# Side-chain swaps in a minibinder against a SOSS complex subunit B homolog

The starting design is an 86-residue helical minibinder that lays its first helix across strands and loops of its target, a SOSS complex subunit B homolog from Pentapetalae.

Target: MEAEATVQPLISIAPAVQNNINAKFIMLDKGRTTVEWNTKTCLSLVADDTAAVHFQLWGDECEAFEPGDILLLSNGIFSSSSGRSNNNHHHVLRAGKRGKAEKVGEFAMVFVETPNLSEILWGSDPKDSRKYVQQAVISPYSTIFRPVI

Starting binder: MSLEERIEKVRELKFFIRQVFRELGGRIKKSKAGEAEALLEERLFDVNVKLSEDYKAGRISHKEIWEKMRKAILKFLEENKEEFLQ

Modelled complex:
């Protein structure tokens, strides 16, 4: 399998006006496919050895990936999900128009399920409106894809 | 087997165990889940090695290795249900 360029650990991800996130992670769980704005979407739980996060799949991505797949995300975005926004709404990772997720392996990746970056309440940095800071932890684990241990 | 291969197998096995635990949800005793995981990692290492070899050789599919590992893990838990399941 081809190695990819520089990636960042999931723990280092925060919302921003402009995101360009390169990351490698394993998919742990996958929700039901639904239709929003006339296209398929599916929420998933992904993780690396530093953190977990919710990863929103769109279109063909909904069928391309399954739990156990190790994915490489290039030029990803971490932002409010689905466009229904008010302060501190659910933030998710996604490829977006410019990014891409591709399977690069399966099963054999170290992961943690806490902290989950999508279970953090994010707010604008008062000193730099382009930055977000963690205001609170809503839950140490995913409230959608809850682990047993 | 090389150290790298052993590490890879341990990581694979941990993934499969956690997937079964996710499936079981509240049926696994939360206070015992860590103990169950440790025993499964020890008990099923050789099973995982064999199935991983079958998968990498193309003898079984992604779905088949998942179903076979799931069955082995559930069998262990059912055989020890008084300790681990509720």
């Amino acid at each position: 399998m081809e190695a990819e360029a520089t990636v960042q650990p999931l723990i280092s991800i925060a919302p921003a006006v402009q995101n360009n996130i390169n990351a490698k992670f394993i998919m742990l769980d996958k929700g039901r496919t639904t239709v929003e704005w006339n296209t398929k979407t599916c929420l998933s739980l992904v993780a690396d050895d530093t953190a977990a996060v919710h990863f929103q799949l769109w279109g063909d991505e909904c069928e391309a990936f399954e739990p156990g797949d190790i994915l490489l995300l290039s030029n990803g975005i971490f932002s409010s999900s689905s466009g229904r926004s008010n302060n501190n709404h659910h933030h998710v990772l996604r490829a977006g128009k410019r990014g891409k997720a591709e399977k690069v392996g399966e099963f054999a990746m170290v992961f943690v399920e806490t902290p989950n970056l999508s279970e953090i309440l994010w707010g604008s940095d008062p000193k730099d409106s382009r930055k977000y800071v963690q205001q609170a932890v809503i839950s140490p684990y995913s409230t959608i894809f809850r682990p047993v241990i | 087997m090389s150290l790298e291969e052993r590490i890879e197998k341990v990581r694979e096995l941990k993934f499969f165990i956690r997937q079964v635990f996710r499936e079981l949800g509240g049926r696994i005793k939360k206070s015992k889940a860590g103990e169950a995981e440790a025993l499964l990692e020890e008990r099923l290492f050789d099973v995982n090695v064999k199935l991983s070899e079958d998968y990498k050789a193309g003898r079984i599919s992604h779905k088949e290795i998942w179903e076979k590992m799931r069955k082995a893990i559930l069998k262990f838990l059912e055989e020890n249900k008084e300790e681990f399941l509720q």

Binder residues E12, F15, F16 and H62 gather around the target's F107. Binder R22 pairs with target D29 and E113, while binder F21 and I28 rest against V148 in the target's tail.

All structures and outcomes here come from computation, and none from measurement. Each design is made from, and compared with, the best so far, called the incumbent. Swaps are always in the binder.

## 1. R22I

What happens when R22I replaces a charged side chain on helix 1 with a branched hydrocarbon?

The result is a large predicted loss. R22 forms salt bridges with target D29 and E113, whereas I22 only leans on the target's V148. New contacts from binder R18 apparently cannot replace that charge pairing.

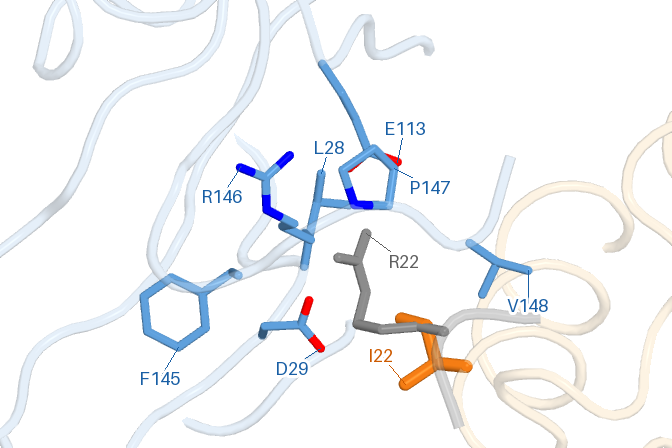
R22I near target D29, E113 and V148, with the old side chain gray, the new one orange and target residues blue. In every panel, a dashed line is a polar contact in that particular model; the text follows the consensus of the predictions, so the two can differ.

## 2. F16L

How does F16L, also on helix 1, fare?

It ranks far lower. F16 sits against target F107, so the loss of ring-to-ring packing is a plausible cause. The variant cannot be placed reliably on the target, which leaves leucine's contacts unknown.

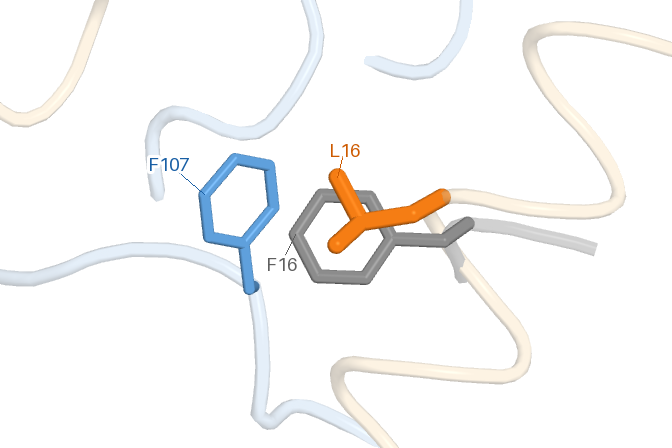
F16L beside target F107.

## 3. Q19M

What does Q19M do by trading an amide on helix 1 for a thioether?

It brings a predicted gain and becomes the incumbent. Q19 hydrogen-bonds to the backbone of target L28, and M19 packs against that residue instead, suggesting that a flexible nonpolar chain suits this spot. Elsewhere, binder H62 gains a hydrogen bond to the backbone of target P67, while binder R11 and F15 shed some packing.

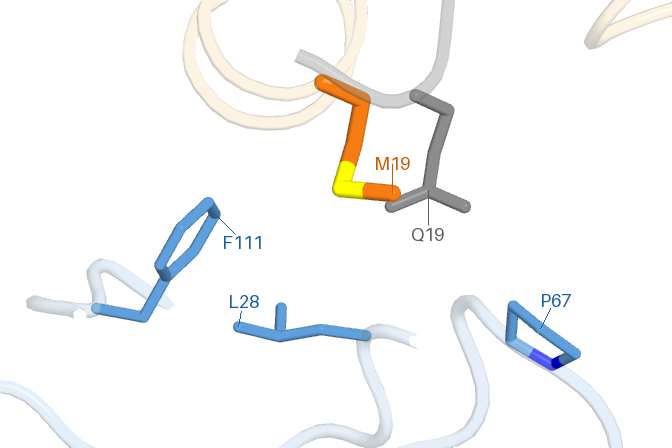
Q19M among target L28, P67 and F111.

## 4. V10L and H62R

What follows from combining V10L on helix 1 with H62R on helix 3?

The pair is computed to be favorable, and both swaps carry forward. Neither V10 nor L10 keeps steady contact with the target. H62 hydrogen-bonds to target E66, whereas R62 forms salt bridges with target E66, D69 and E106, despite the target's positive K103 nearby. It also keeps histidine's contacts with target P67 and F107. Matching the acidic cluster probably helps, but this design cannot separate the two swaps.

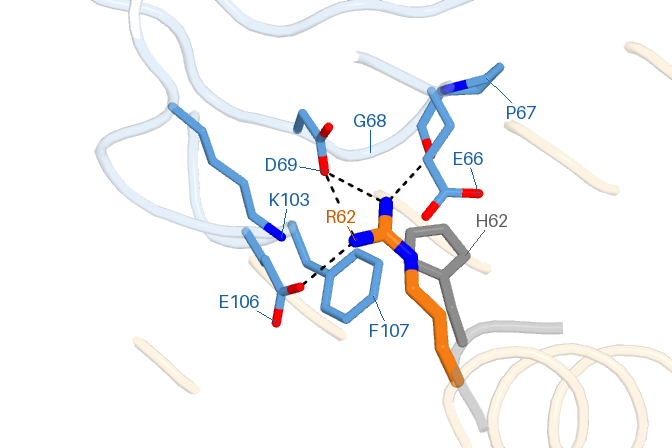
H62R with target E66, P67, D69, K103, E106 and F107.

## 5. R11F

Where does R11F, which puts a ring on helix 1, rank?

It comes out about level, so the incumbent stays. R11 lies against target A108 and V110, and F11 covers both and adds the target's M109. This position seems to supply packing that needs no charge.

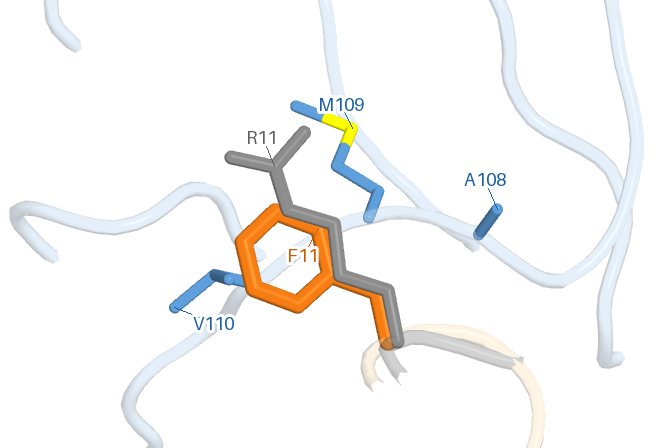
R11F alongside target A108, M109 and V110.

## 6. F15I

What is the effect of F15I on helix 1?

The swap is computed to be strongly unfavorable. F15 touches target I26, G68 and F107, and I15 trades the G68 contact for one with target F111. Neighboring binder contacts shift too. A shorter side chain that branches near the backbone may fill this space poorly.

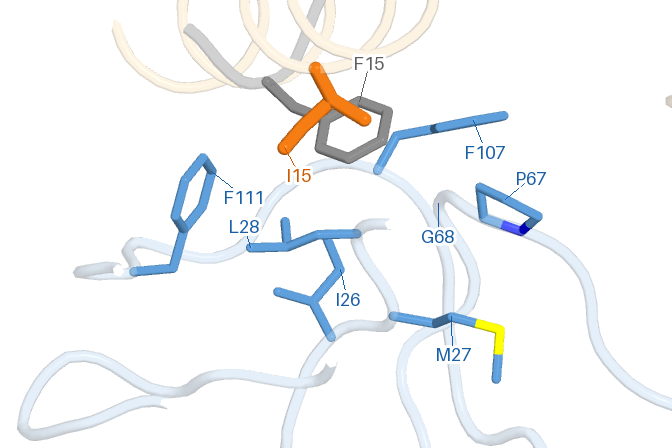
F15I among target I26, G68, F107 and F111.

## 7. E12M

How does the ranking respond when E12M removes an acid from helix 1?

It hardly moves, and the swap is not kept. Glutamate and methionine both lie against target F107, so the length of the chain may matter more than its charge.

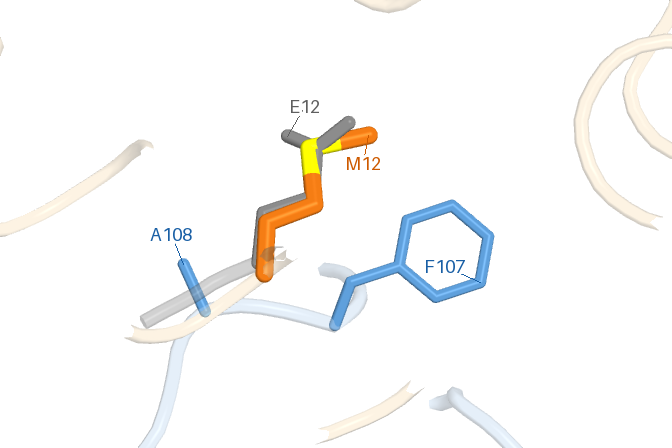
E12M next to target F107 and A108.

## 8. R62L

What comes of R62L on helix 3?

A large predicted loss follows. L62 touches target E106 and F107, but it lacks arginine's salt bridges to target E66, D69 and E106 and its hydrogen bond to the P67 backbone. Binder Y55 also loses its hold on target E106 and F107. Packing alone appears insufficient at this acidic patch.

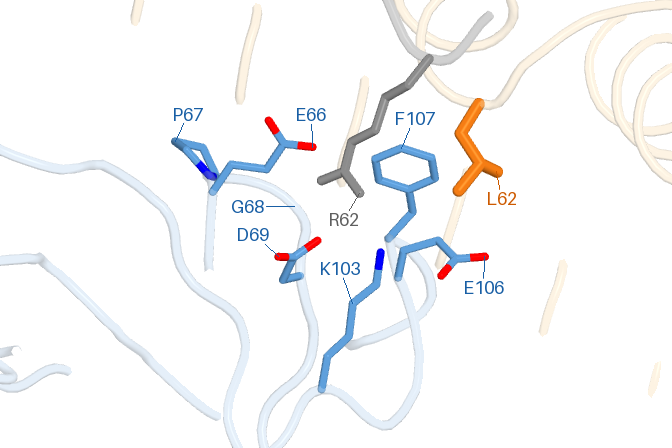
R62L with target E66, P67, D69, E106 and F107.

## 9. E83R

What does the charge reversal E83R, near the end of helix 3, do?

It is computed to be neutral, and the incumbent stands. Neither side chain makes lasting contact with the target, which probably explains the indifference.

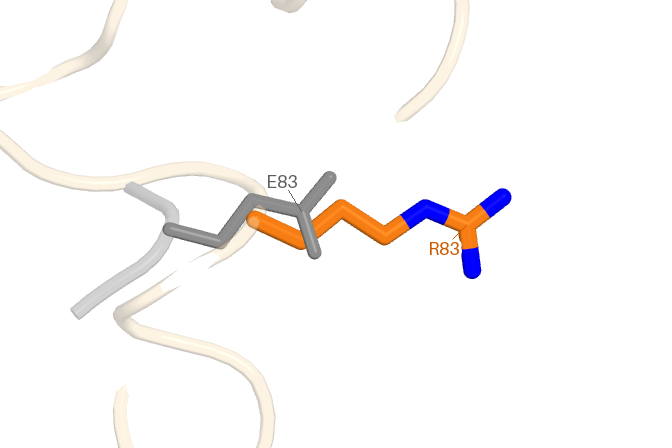
E83R, with no target residue near enough to draw.

## 10. F15M and K30Y

How do F15M on helix 1 and K30Y on helix 2 fare together?

They roughly tie with the incumbent, and neither is kept. M15 retains phenylalanine's contacts with target I26, G68 and F107 and adds target L28. Y30 packs against target I149 and hydrogen-bonds to its backbone, where K30 has no regular partner. Flexible methionine may fit where isoleucine does not, although a benefit from one swap could be hiding a cost from the other.

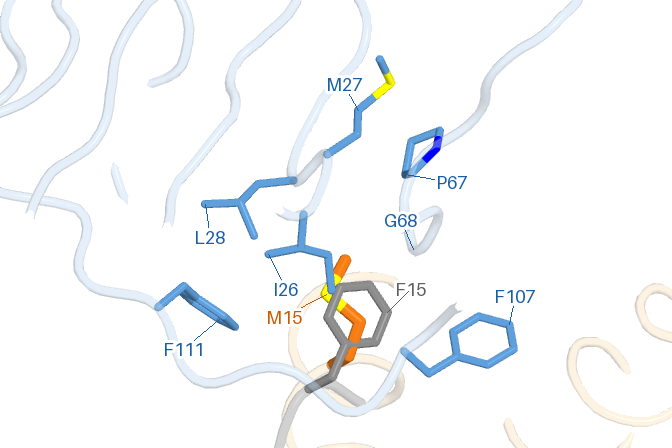
F15M among target I26, L28, G68 and F107.

## 11. E37K

What happens when E37K reverses a charge on helix 2?

The design ranks higher and becomes the incumbent. E37 has no stable target contact and K37 merely grazes target V148 and I149, so direct contacts do not explain the result. Elsewhere, binder R11 and F15 gain packing, while binder R22 loses its salt bridge to target E113. A longer-range electrostatic effect is possible.

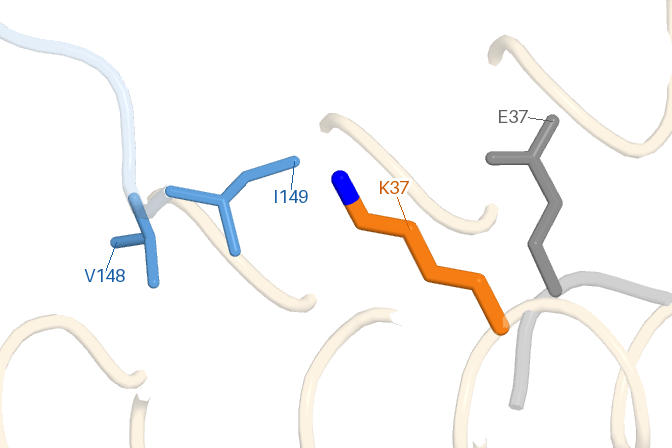
E37K near target V148 and I149.

## 12. Y55I

How does Y55I, on helix 2, compare with the incumbent?

It ranks far lower. Y55 hydrogen-bonds to target E106 and packs against both that residue and target F107, while I55 keeps no consistent contact. Isoleucine has no hydroxyl and probably lacks the reach.

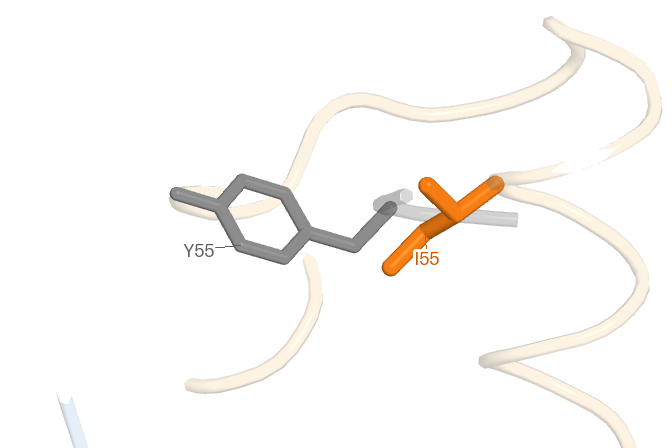
Y55I, with the old binder laid onto the new pose and no target residue near enough to draw.

## 13. F16L

What does F16L do in the present incumbent?

It gives a large predicted loss again. L16 still touches target F107, as F16 does, and several other contacts rearrange. Touching is apparently not enough, and a broad, flat ring may support this packing better.

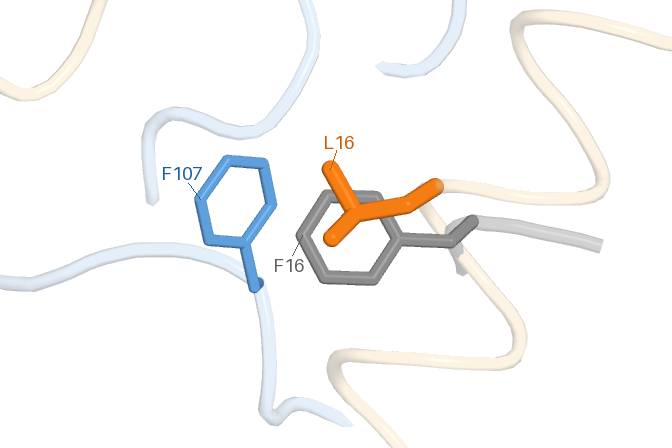
F16L next to target F107.

## 14. F16W

And what does F16W do at the same position?

The ranking is essentially unchanged, so F16 stays. Tryptophan meets target F107 as phenylalanine does. Set beside the leucine results, this suggests a preference for an aromatic side chain, with room for a larger one.

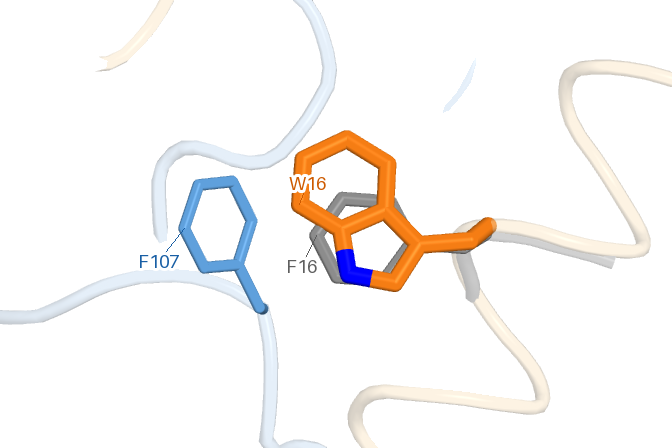
F16W beside target F107.

## 15. E12D and R62N

What results from pairing E12D on helix 1 with R62N on helix 3?

The combination is computed to be strongly unfavorable. No dependable bound arrangement emerges, so the new contacts are unknown. Short, neutral asparagine cannot reproduce arginine's salt bridges to target E66, D69 and E106, which echoes R62L. Aspartate might also fall short of target F107, so neither swap can take the blame alone.

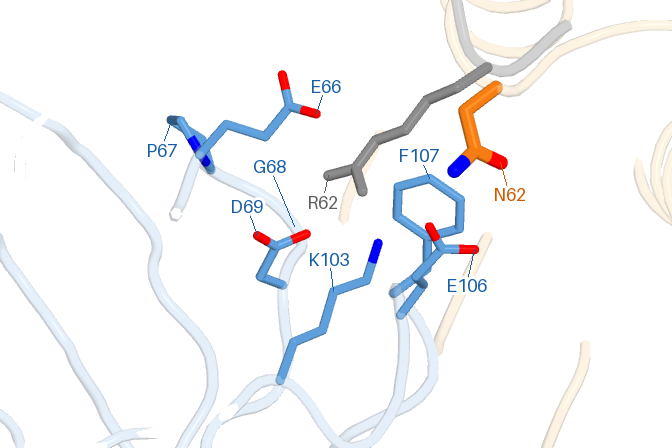
R62N, with the variant laid onto the earlier design's pose, near target E66, D69, E106 and F107.

## 16. R11L

Where does R11L, on helix 1, leave the design?

It ranks about the same, and the incumbent remains. L11 covers target A108, M109 and V110 just as R11 does. Together with R11F, this suggests that the position tolerates varied sizeable side chains.

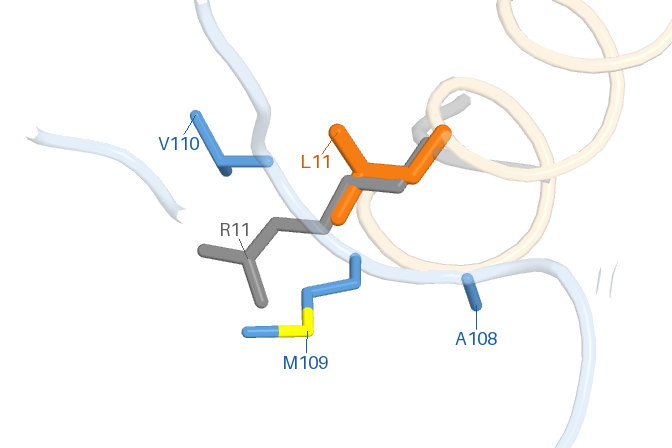
R11L alongside target A108, M109 and V110.

## What this target wants from a binder

The best overall is design 11, which carries V10L, Q19M, E37K and H62R. It ranks far higher than the start, and its interface is predicted with confidence.

Final binder: MSLEERIEKLRELKFFIRMVFRELGGRIKKSKAGEAKALLEERLFDVNVKLSEDYKAGRISRKEIWEKMRKAILKFLEENKEEFLQ

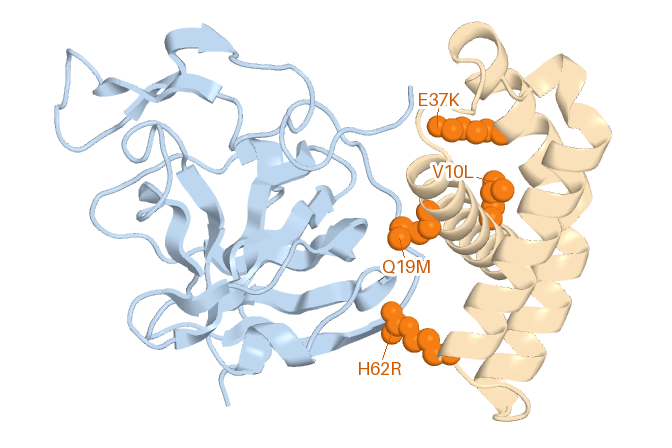
The whole final complex, with the target pale blue, the binder pale orange and side chains that differ from the start as orange spheres.

The predictions favor surrounding the target's F107 with aromatic binder residues: phenylalanine at 15, phenylalanine or tryptophan at 16, and tyrosine at 55, which also hydrogen-bonds to target E106. Methionine is preferred to glutamine at binder position 19, and is tolerated at 15 when accompanied by K30Y.

They also favor arginines facing the target's acids, with binder R62 meeting target E66, D69 and E106 and binder R22 meeting target D29. Lysine outranks glutamate at binder position 37 for unclear reasons. There is latitude in the binder at 11 and 83, and for methionine at 12.

The swaps to avoid, by these predictions, are those that put shorter, uncharged residues in place of the binder's arginines at 22 and 62, or branched aliphatic chains in place of its rings at 15, 16 and 55.